A methionine sits on an exposed loop, with a leucine close by on either side, at the edge of a row of β-strands. This greasy landmark belongs to our target, a DUF1433 domain-containing protein from Paenibacillus, and the binder facing it is a nanobody. All structures here are computer models, and every effect on binding is predicted from them rather than measured.

Target: MKESEKQTYFKEAEAEAVTYLKNKYELDVVITNKELLPEMALDSIAMEGHVVEHEEQEFTISYDYEDKKIRNFGMSPAIKEAIIAKGYDPFNK

Starting nanobody: EVQLLESGGGEVQPGGSLRLSCAASGSTEFVLFQSWYRQAPGKQREWVSTIYNIDDTIYAESVKGRFTISRDNAKNTLYLQMSSLRAEDTAVYYCARFIFGPGKGGRIQTYWGQGTLVTVKP

The two are predicted to dock like this:
């Protein structure tokens, strides 16, 4: 992958992650790191971040740039508790 | 840190079935993907199937309809149910776990099992 393509996919991935978490859990988030999966036939960008003004509410999220889908959402205990407190079910969904 | 151990391999006749297990020990936080790969003698390792936390499962075209990936989070174990096995499925099967997130060094960490041999008799 060319460096310019990678940066385009990184911007796309961040925008999709932010939108996804806002729509699904009403969370405003900051993406703090992005990483392209290095191999494996998996076309994904892994991202980490936290809820705005709640740095302990940490998460990981990934975006498949071929299928244009969010694929994973990993939660620290603090963000999991926050999602539950909002009335959402963060497990298996 | 994370250790993965595959089991369930063996010899089977064409058309037979096996269930592979991959038991994990260690931290379960921030797992991105859990996957099965396989490597036949003299060939490169090839992807077989992946299970996601948000979305469902995906499969290599060569195994669709015959293999099913699943997991049991309480047992920290990944499974591959293989059916309608063919000679070309003969390989060492590896599970893999991909980890990325806060406190994980800012890079994707990949863990592999040591493999379990599946032999489908000619």
């Amino acid at each position: 992958m060319k460096e310019s393509e990678k940066q385009t996919y990184f911007k796309e991935a961040e925008a999709e992650a932010v939108t996804y978490l806002k729509n699904k859990y009403e969370l405003d988030v900051v993406i703090t790191n992005k990483e392209l999966l290095p191999e494996m036939a998996l076309d994904s960008i892994a991202m980490e971040g936290h809820v705005v003004e709640h740095e302990e509410q940490e998460f990981t999220i990934s975006y498949d740039y071929e299928d244009k889908k969010i694929r994973n959402f990993g939660m620290s205990p603090a963000i999991k508790e926050a999602i539950i407190a909002k009335g959402y079910d963060p497990f298996n969904k | 840190e994370v250790q993965l151990l595959e089991s369930g391999g063996g010899e089977v006749q064409p058309g037979g079935s096996l269930r592979l297990s991959c038991a994990a020990s260690g931290s379960t936080e921030f797992v991105l993907f859990q996957s099965w790969y396989r490597q036949a003698p003299g060939k490169q390792r090839e992807w077989v199937s992946t299970i996601y936390n948000i979305d469902d499962t995906i499969y290599a075209e060569s195994v669709k309809g015959r293999f099913t990936i699943s997991r049991d989070n309480a047992k920290n174990t990944l499974y591959l149910q293989m059916s309608s096995l063919r000679a070309e499925d003969t390989a060492v099967y590896y599970c893999a776990r991909f980890i990325f997130g806060p406190g994980k060094g800012g890079r994707i960490q990949t863990y592999w099992g040591q493999g379990t041999l599946v032999t489908v008799k000619p």

Numbering runs sequentially along each chain, not by an antibody scheme. All mutations are in the binder.

What does Pro102Tyr do in CDR3, where the proline rests against target Glu48 and Glu58?

Prediction: The mutant underperforms in silico. Tyrosine reaches target Ser76 and Pro77 instead, while binder Phe30 and Leu32 lose contacts, so the new ring may unsettle CDR1.

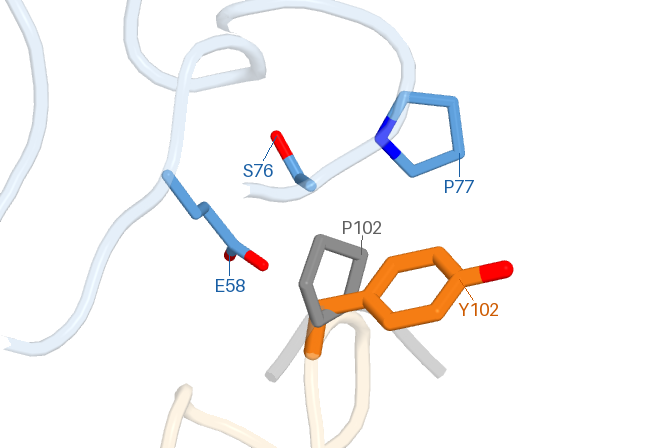
Pro102Tyr near target Glu58, Ser76 and Pro77, with the old binder laid onto the new pose (old side chain gray, new orange, target blue). Each close-up shows one of several predicted models, with close polar atoms joined by dashes; the text counts only contacts that most of the models share.

How does Phe33Tyr + Pro102Phe fare? It replaces the same proline and a CDR1 ring that touches target Leu37, Leu42 and Ser44.

Prediction: It is inferior by the score, and its placement is uncertain. A hydroxyl among leucines could be costly, but neither mutation can be blamed alone.

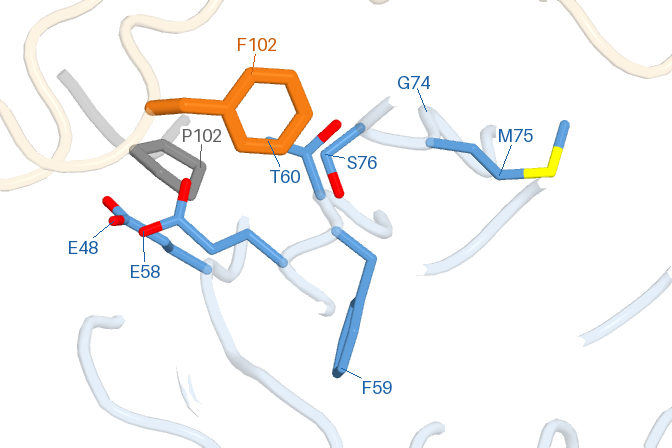
Pro102Phe with target Glu58, Phe59 and Met75.

What about Thr50Leu, at a CDR2 threonine that grazes target Leu42?

Prediction: Predicted affinity is about the same. The two leucines meet, but small contact losses elsewhere may cancel the benefit. Threonine stays.

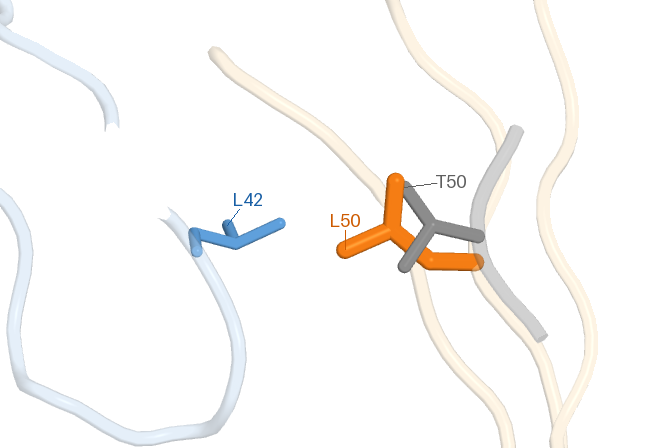
Thr50Leu beside target Leu42.

What follows from Phe100Val? This CDR3 phenylalanine spans target Asn33, Glu35, Ala46, Met47 and Glu48, and its backbone hydrogen-bonds to target Thr60.

Prediction: The modelled interaction gets weaker. No reliable arrangement emerges, and valine is probably too short to cover this stretch of sheet.

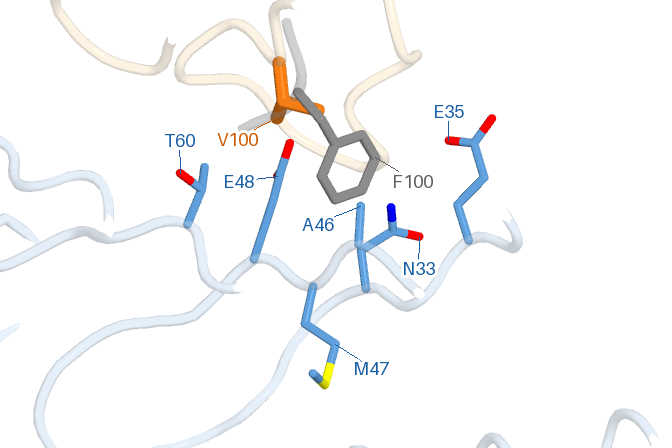
Phe100Val with target Glu35, Ala46, Glu48 and Thr60.

Does Tyr52Trp change anything where CDR2 leans on target Arg71?

Prediction: The mutant ties in silico and is not kept. Tryptophan adds target Leu37 and Leu42, perhaps offset by binder Asn53 losing its hydrogen bond to target Asn72.

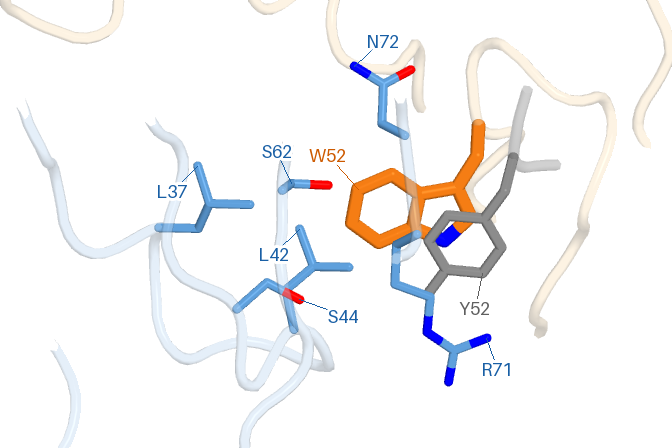
Tyr52Trp among target Leu37, Leu42 and Arg71.

What happens with Gly101Ser + Pro102Phe? The glycine skims target Glu48 and Thr60, and the proline meets target Glu48 and Glu58.

Prediction: The modelled interaction holds steady, so neither is adopted. Serine finds no lasting partner, while phenylalanine covers target Glu58, Phe59 and Gly74 through Ser76. Binder Phe30 and Leu32 give up contacts, suggesting an even trade.

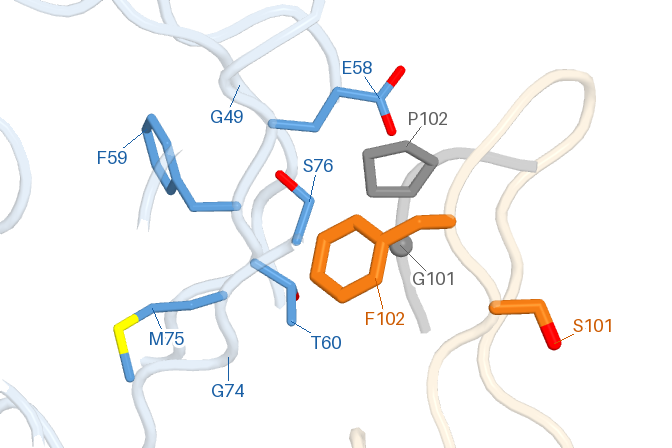
Gly101Ser + Pro102Phe with target Glu58, Phe59, Gly74 and Ser76.

How does CDR1 take Phe30Thr + Leu32Asn? Phe30 lies on target Phe59 and Gly74 through Ser76. Leu32 touches target Ala46 and Thr60, with a backbone hydrogen bond to target Asn72.

Prediction: Predicted affinity is lower, and the nanobody cannot be placed with confidence. Losing hydrophobic surface is a plausible cause, though the two effects cannot be separated.

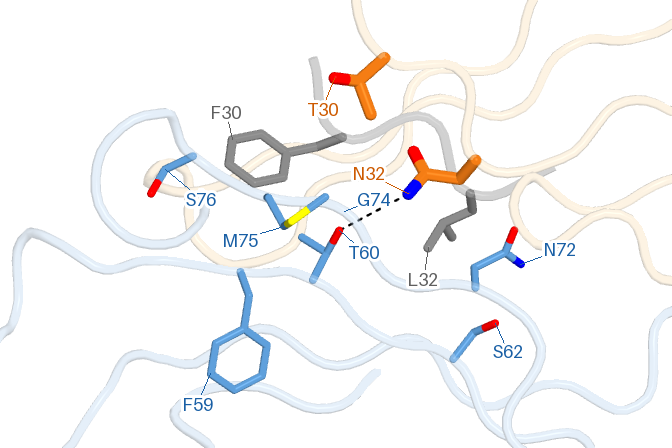
Phe30Thr + Leu32Asn near target Phe59, Thr60 and Asn72.

And Leu32Arg alone, at that leucine beside target Ala46 and Thr60?

Prediction: This mutant is far inferior by the score. Its geometry is unresolved, but a long, charged side chain probably fits poorly against these small, uncharged residues.

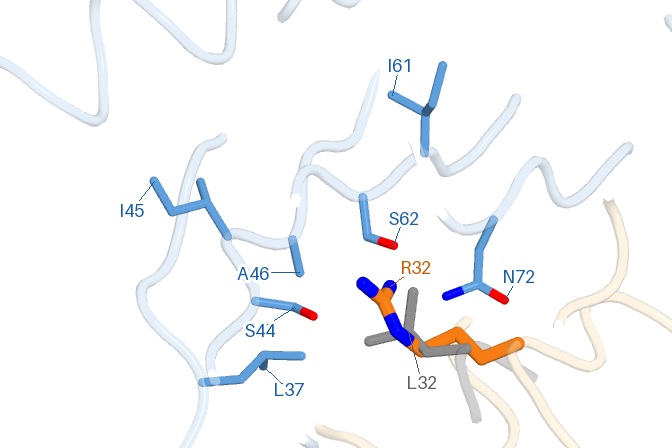
Leu32Arg with target Leu37, Ala46, Ser62 and Asn72.

What does Gly101Ser do by itself, given the glycine's faint contact with target Glu48 and Thr60?

Prediction: It comes out level by the score, and glycine remains. Serine only brushes target Thr60. This suggests that Pro102Phe was also roughly neutral when paired with it.

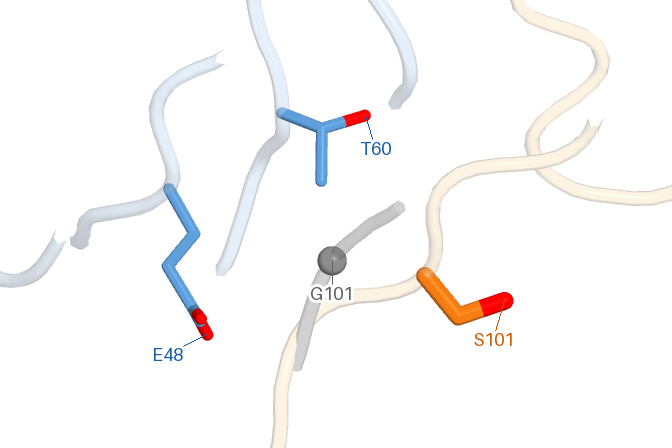
Gly101Ser beside target Glu48 and Thr60.

What comes of the CDR3 charge reversal Arg107Glu, where arginine just reaches target Glu35?

Prediction: Predicted affinity hardly moves. Glutamate has no stable target contact, so the position is probably peripheral. The starting nanobody is still the best design so far.

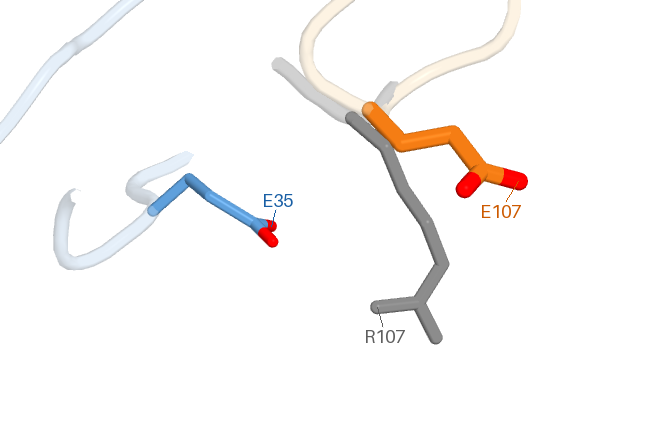
Arg107Glu with target Glu35.

How about Asn53Ser + Ile108Phe? The backbone of Asn53, in CDR2, hydrogen-bonds to target Asn72. Ile108, in CDR3, contacts target Glu35, Leu37, Pro38 and Ala46.

Prediction: The pair outperforms in silico and becomes the best design so far. Serine keeps the backbone bond, nestles against target Asn72 and adds a hydrogen bond to the backbone of target Phe73. Phenylalanine covers target Leu37, Pro38, Met40 and Ala41. The added polar bond, the ring on a greasy loop, or both could explain the gain.

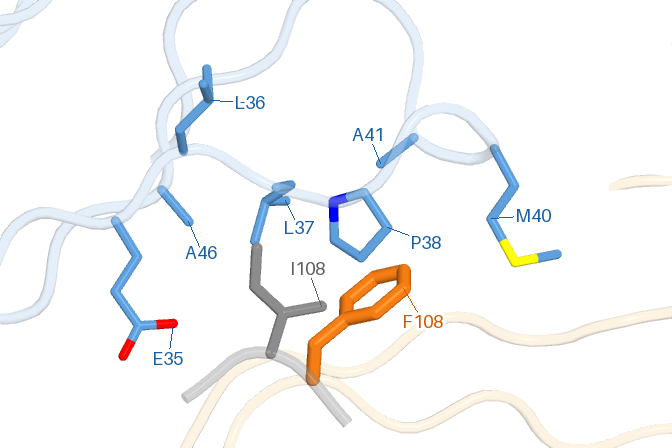
Ile108Phe with target Leu37, Pro38, Met40 and Ala41.

Where does Tyr52Glu + Phe108Tyr lead? Tyr52 now lies against target Arg71 and Asn72, and Phe108 against the target's Met40 loop.

Prediction: The modelled interaction gets much weaker. Glutamate forms a salt bridge with target Arg71, and tyrosine hydrogen-bonds to target Glu39 but leaves target Pro38, Met40 and Ala41. The new bonds may not repay the lost packing and the cost of stripping water from polar groups.

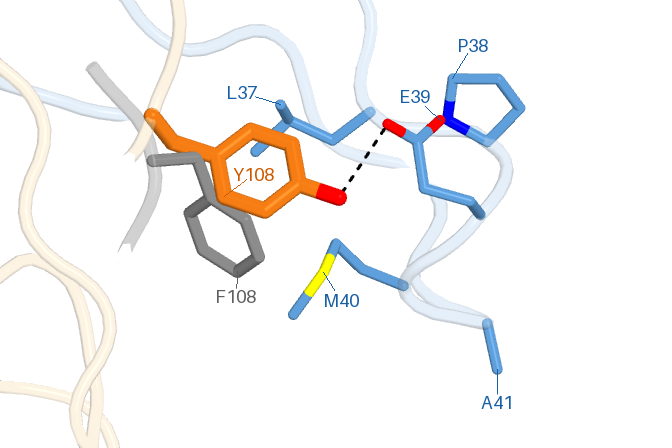
Phe108Tyr near target Leu37, Glu39 and Met40.

What is the effect of Leu32Pro + Phe100Tyr? Here the leucine touches target Asn72, and the phenylalanine covers target Glu35, Leu37, Ala46, Glu48 and Thr60.

Prediction: Predicted affinity is far lower. Tyrosine gains a hydrogen bond to target Glu48, but proline scarcely reaches target Asn72, and binder Phe30 leaves target Glu58 and Phe59. Proline may distort CDR1, although the tyrosine could share the blame.

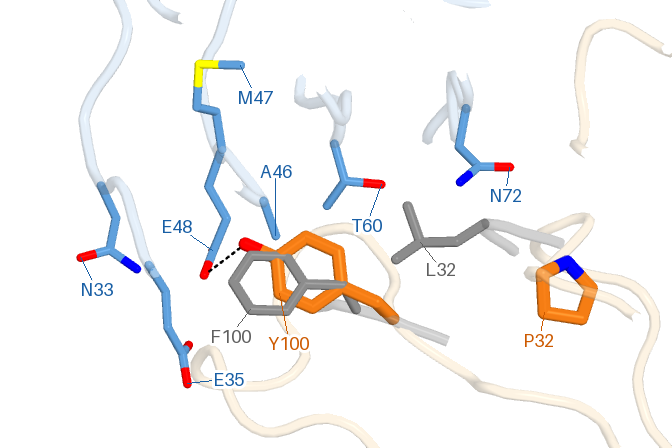
Leu32Pro + Phe100Tyr with target Glu48, Thr60 and Asn72.

How does Phe98Ser play out, removing a CDR3 ring from target Met40?

Prediction: The score shows no real difference, and phenylalanine is retained. Serine all but loses target Met40, but binder Thr110 picks it up and may compensate.

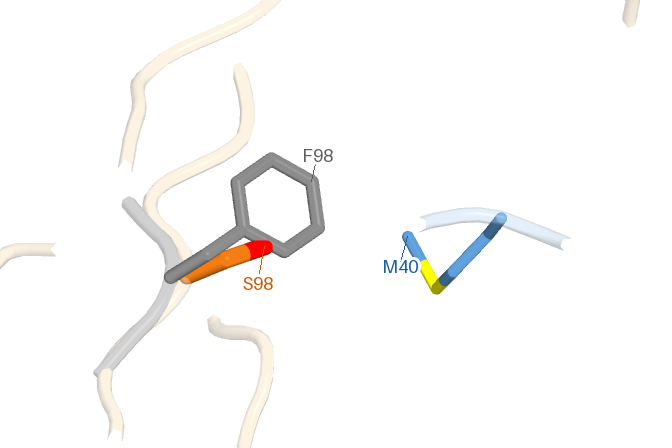
Phe98Ser beside target Met40.

What does Ile54Leu bring to CDR2? The isoleucine contacts target Tyr20 and Ile70 through Phe73, pairing backbone to backbone with target Arg71.

Prediction: It is superior by the score and is carried forward. Leucine keeps the strand contacts and the backbone bond but drops target Tyr20. The contacts do not explain the gain.

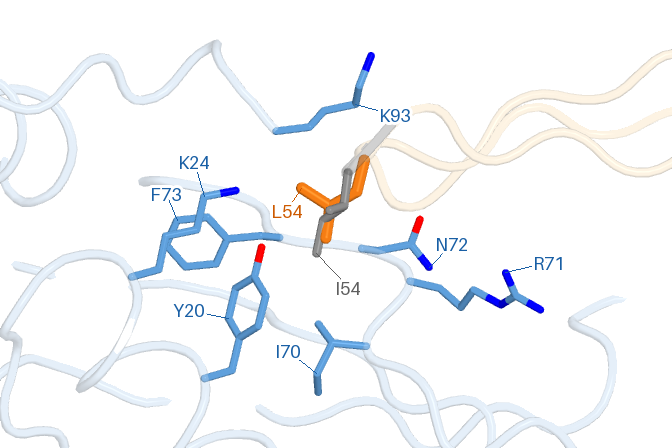
Ile54Leu with target Tyr20 and Ile70 through Phe73.

And Ile58Phe, at a CDR2 isoleucine in glancing contact with target Leu42?

Prediction: The modelled interaction is about as strong as before, so isoleucine stays. The ring settles against target Arg71, apparently adding little.

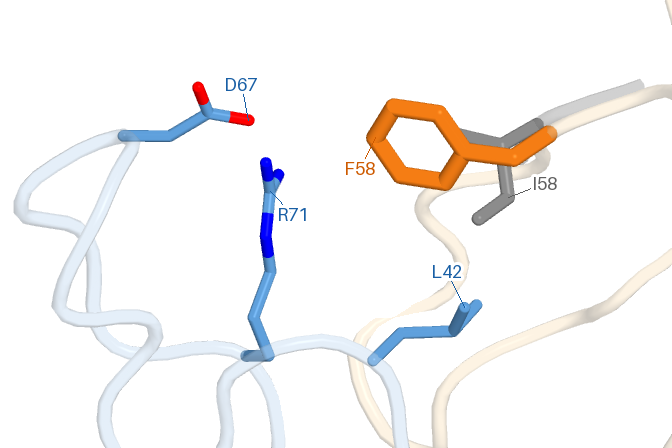
Ile58Phe near target Leu42, Asp67 and Arg71.

What does Pro102Phe do in this background, where the proline only grazes target Glu48?

Prediction: Predicted affinity is higher, and the mutation is kept. The ring covers target Glu58, Phe59 and Gly74 through Ser76. The nanobody shifts, bringing its Phe30 onto target Phe73, its Tyr37 onto target Met40 and its Asp56 onto target Arg71. The same ring reached the same patch earlier without benefit, so its value probably depends on the mutations adopted since.

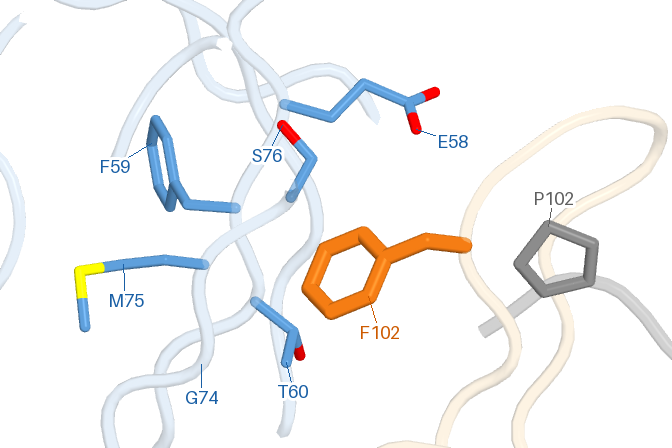
Pro102Phe with target Glu58, Phe59 and Gly74 through Ser76, the old binder laid onto the new pose.

The overall best design is Asn53Ser + Ile54Leu + Pro102Phe + Ile108Phe. It far outperforms the start in silico, and its interface is modelled with confidence.

Final nanobody: EVQLLESGGGEVQPGGSLRLSCAASGSTEFVLFQSWYRQAPGKQREWVSTIYSLDDTIYAESVKGRFTISRDNAKNTLYLQMSSLRAEDTAVYYCARFIFGFGKGGRFQTYWGQGTLVTVKP

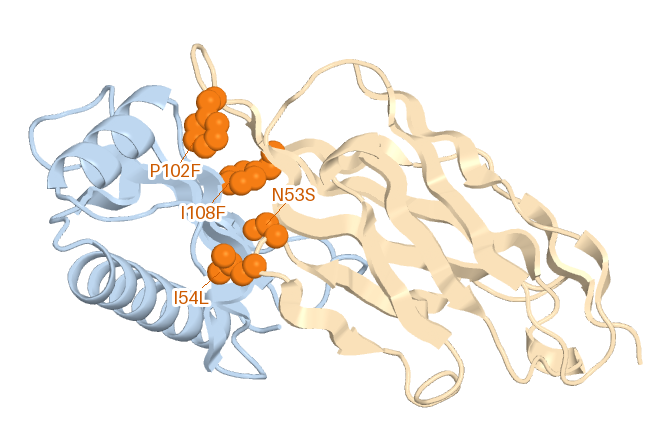
The final complex, with the target pale blue, the binder pale orange and the mutated side chains as orange spheres.

So what does this target want? Along its strand from Ile70 to Phe73, the predictions favor a close-fitting CDR2, with a small hydrogen-bonding serine at binder position 53, leucine at 54 and an aromatic at 52. In the final model, binder Asp55 adds a salt bridge to target Lys93, and binder Asp56 pairs with target Lys69 and Arg71.

Across the sheet, they favor phenylalanines at binder positions 30, 100 and 108, and at 102 once the other mutations are in place. Binder Phe108 ends up on target Ala46 through Glu48, and its contribution is never separated from that of Ser53. The target's greasy Met40 loop is left to binder residues including Phe33, Tyr37, Trp47 and Phe98.

The predictions favor keeping leucine at binder position 32, and they argue against arginine there, valine at 100 and, at least in the starting design, tyrosine at 102. Every mutant that turns an interface phenylalanine into tyrosine also underperforms, though always alongside a second mutation. On this surface, the models suggest avoiding new hydrogen bonds or salt bridges that come at the expense of hydrophobic packing.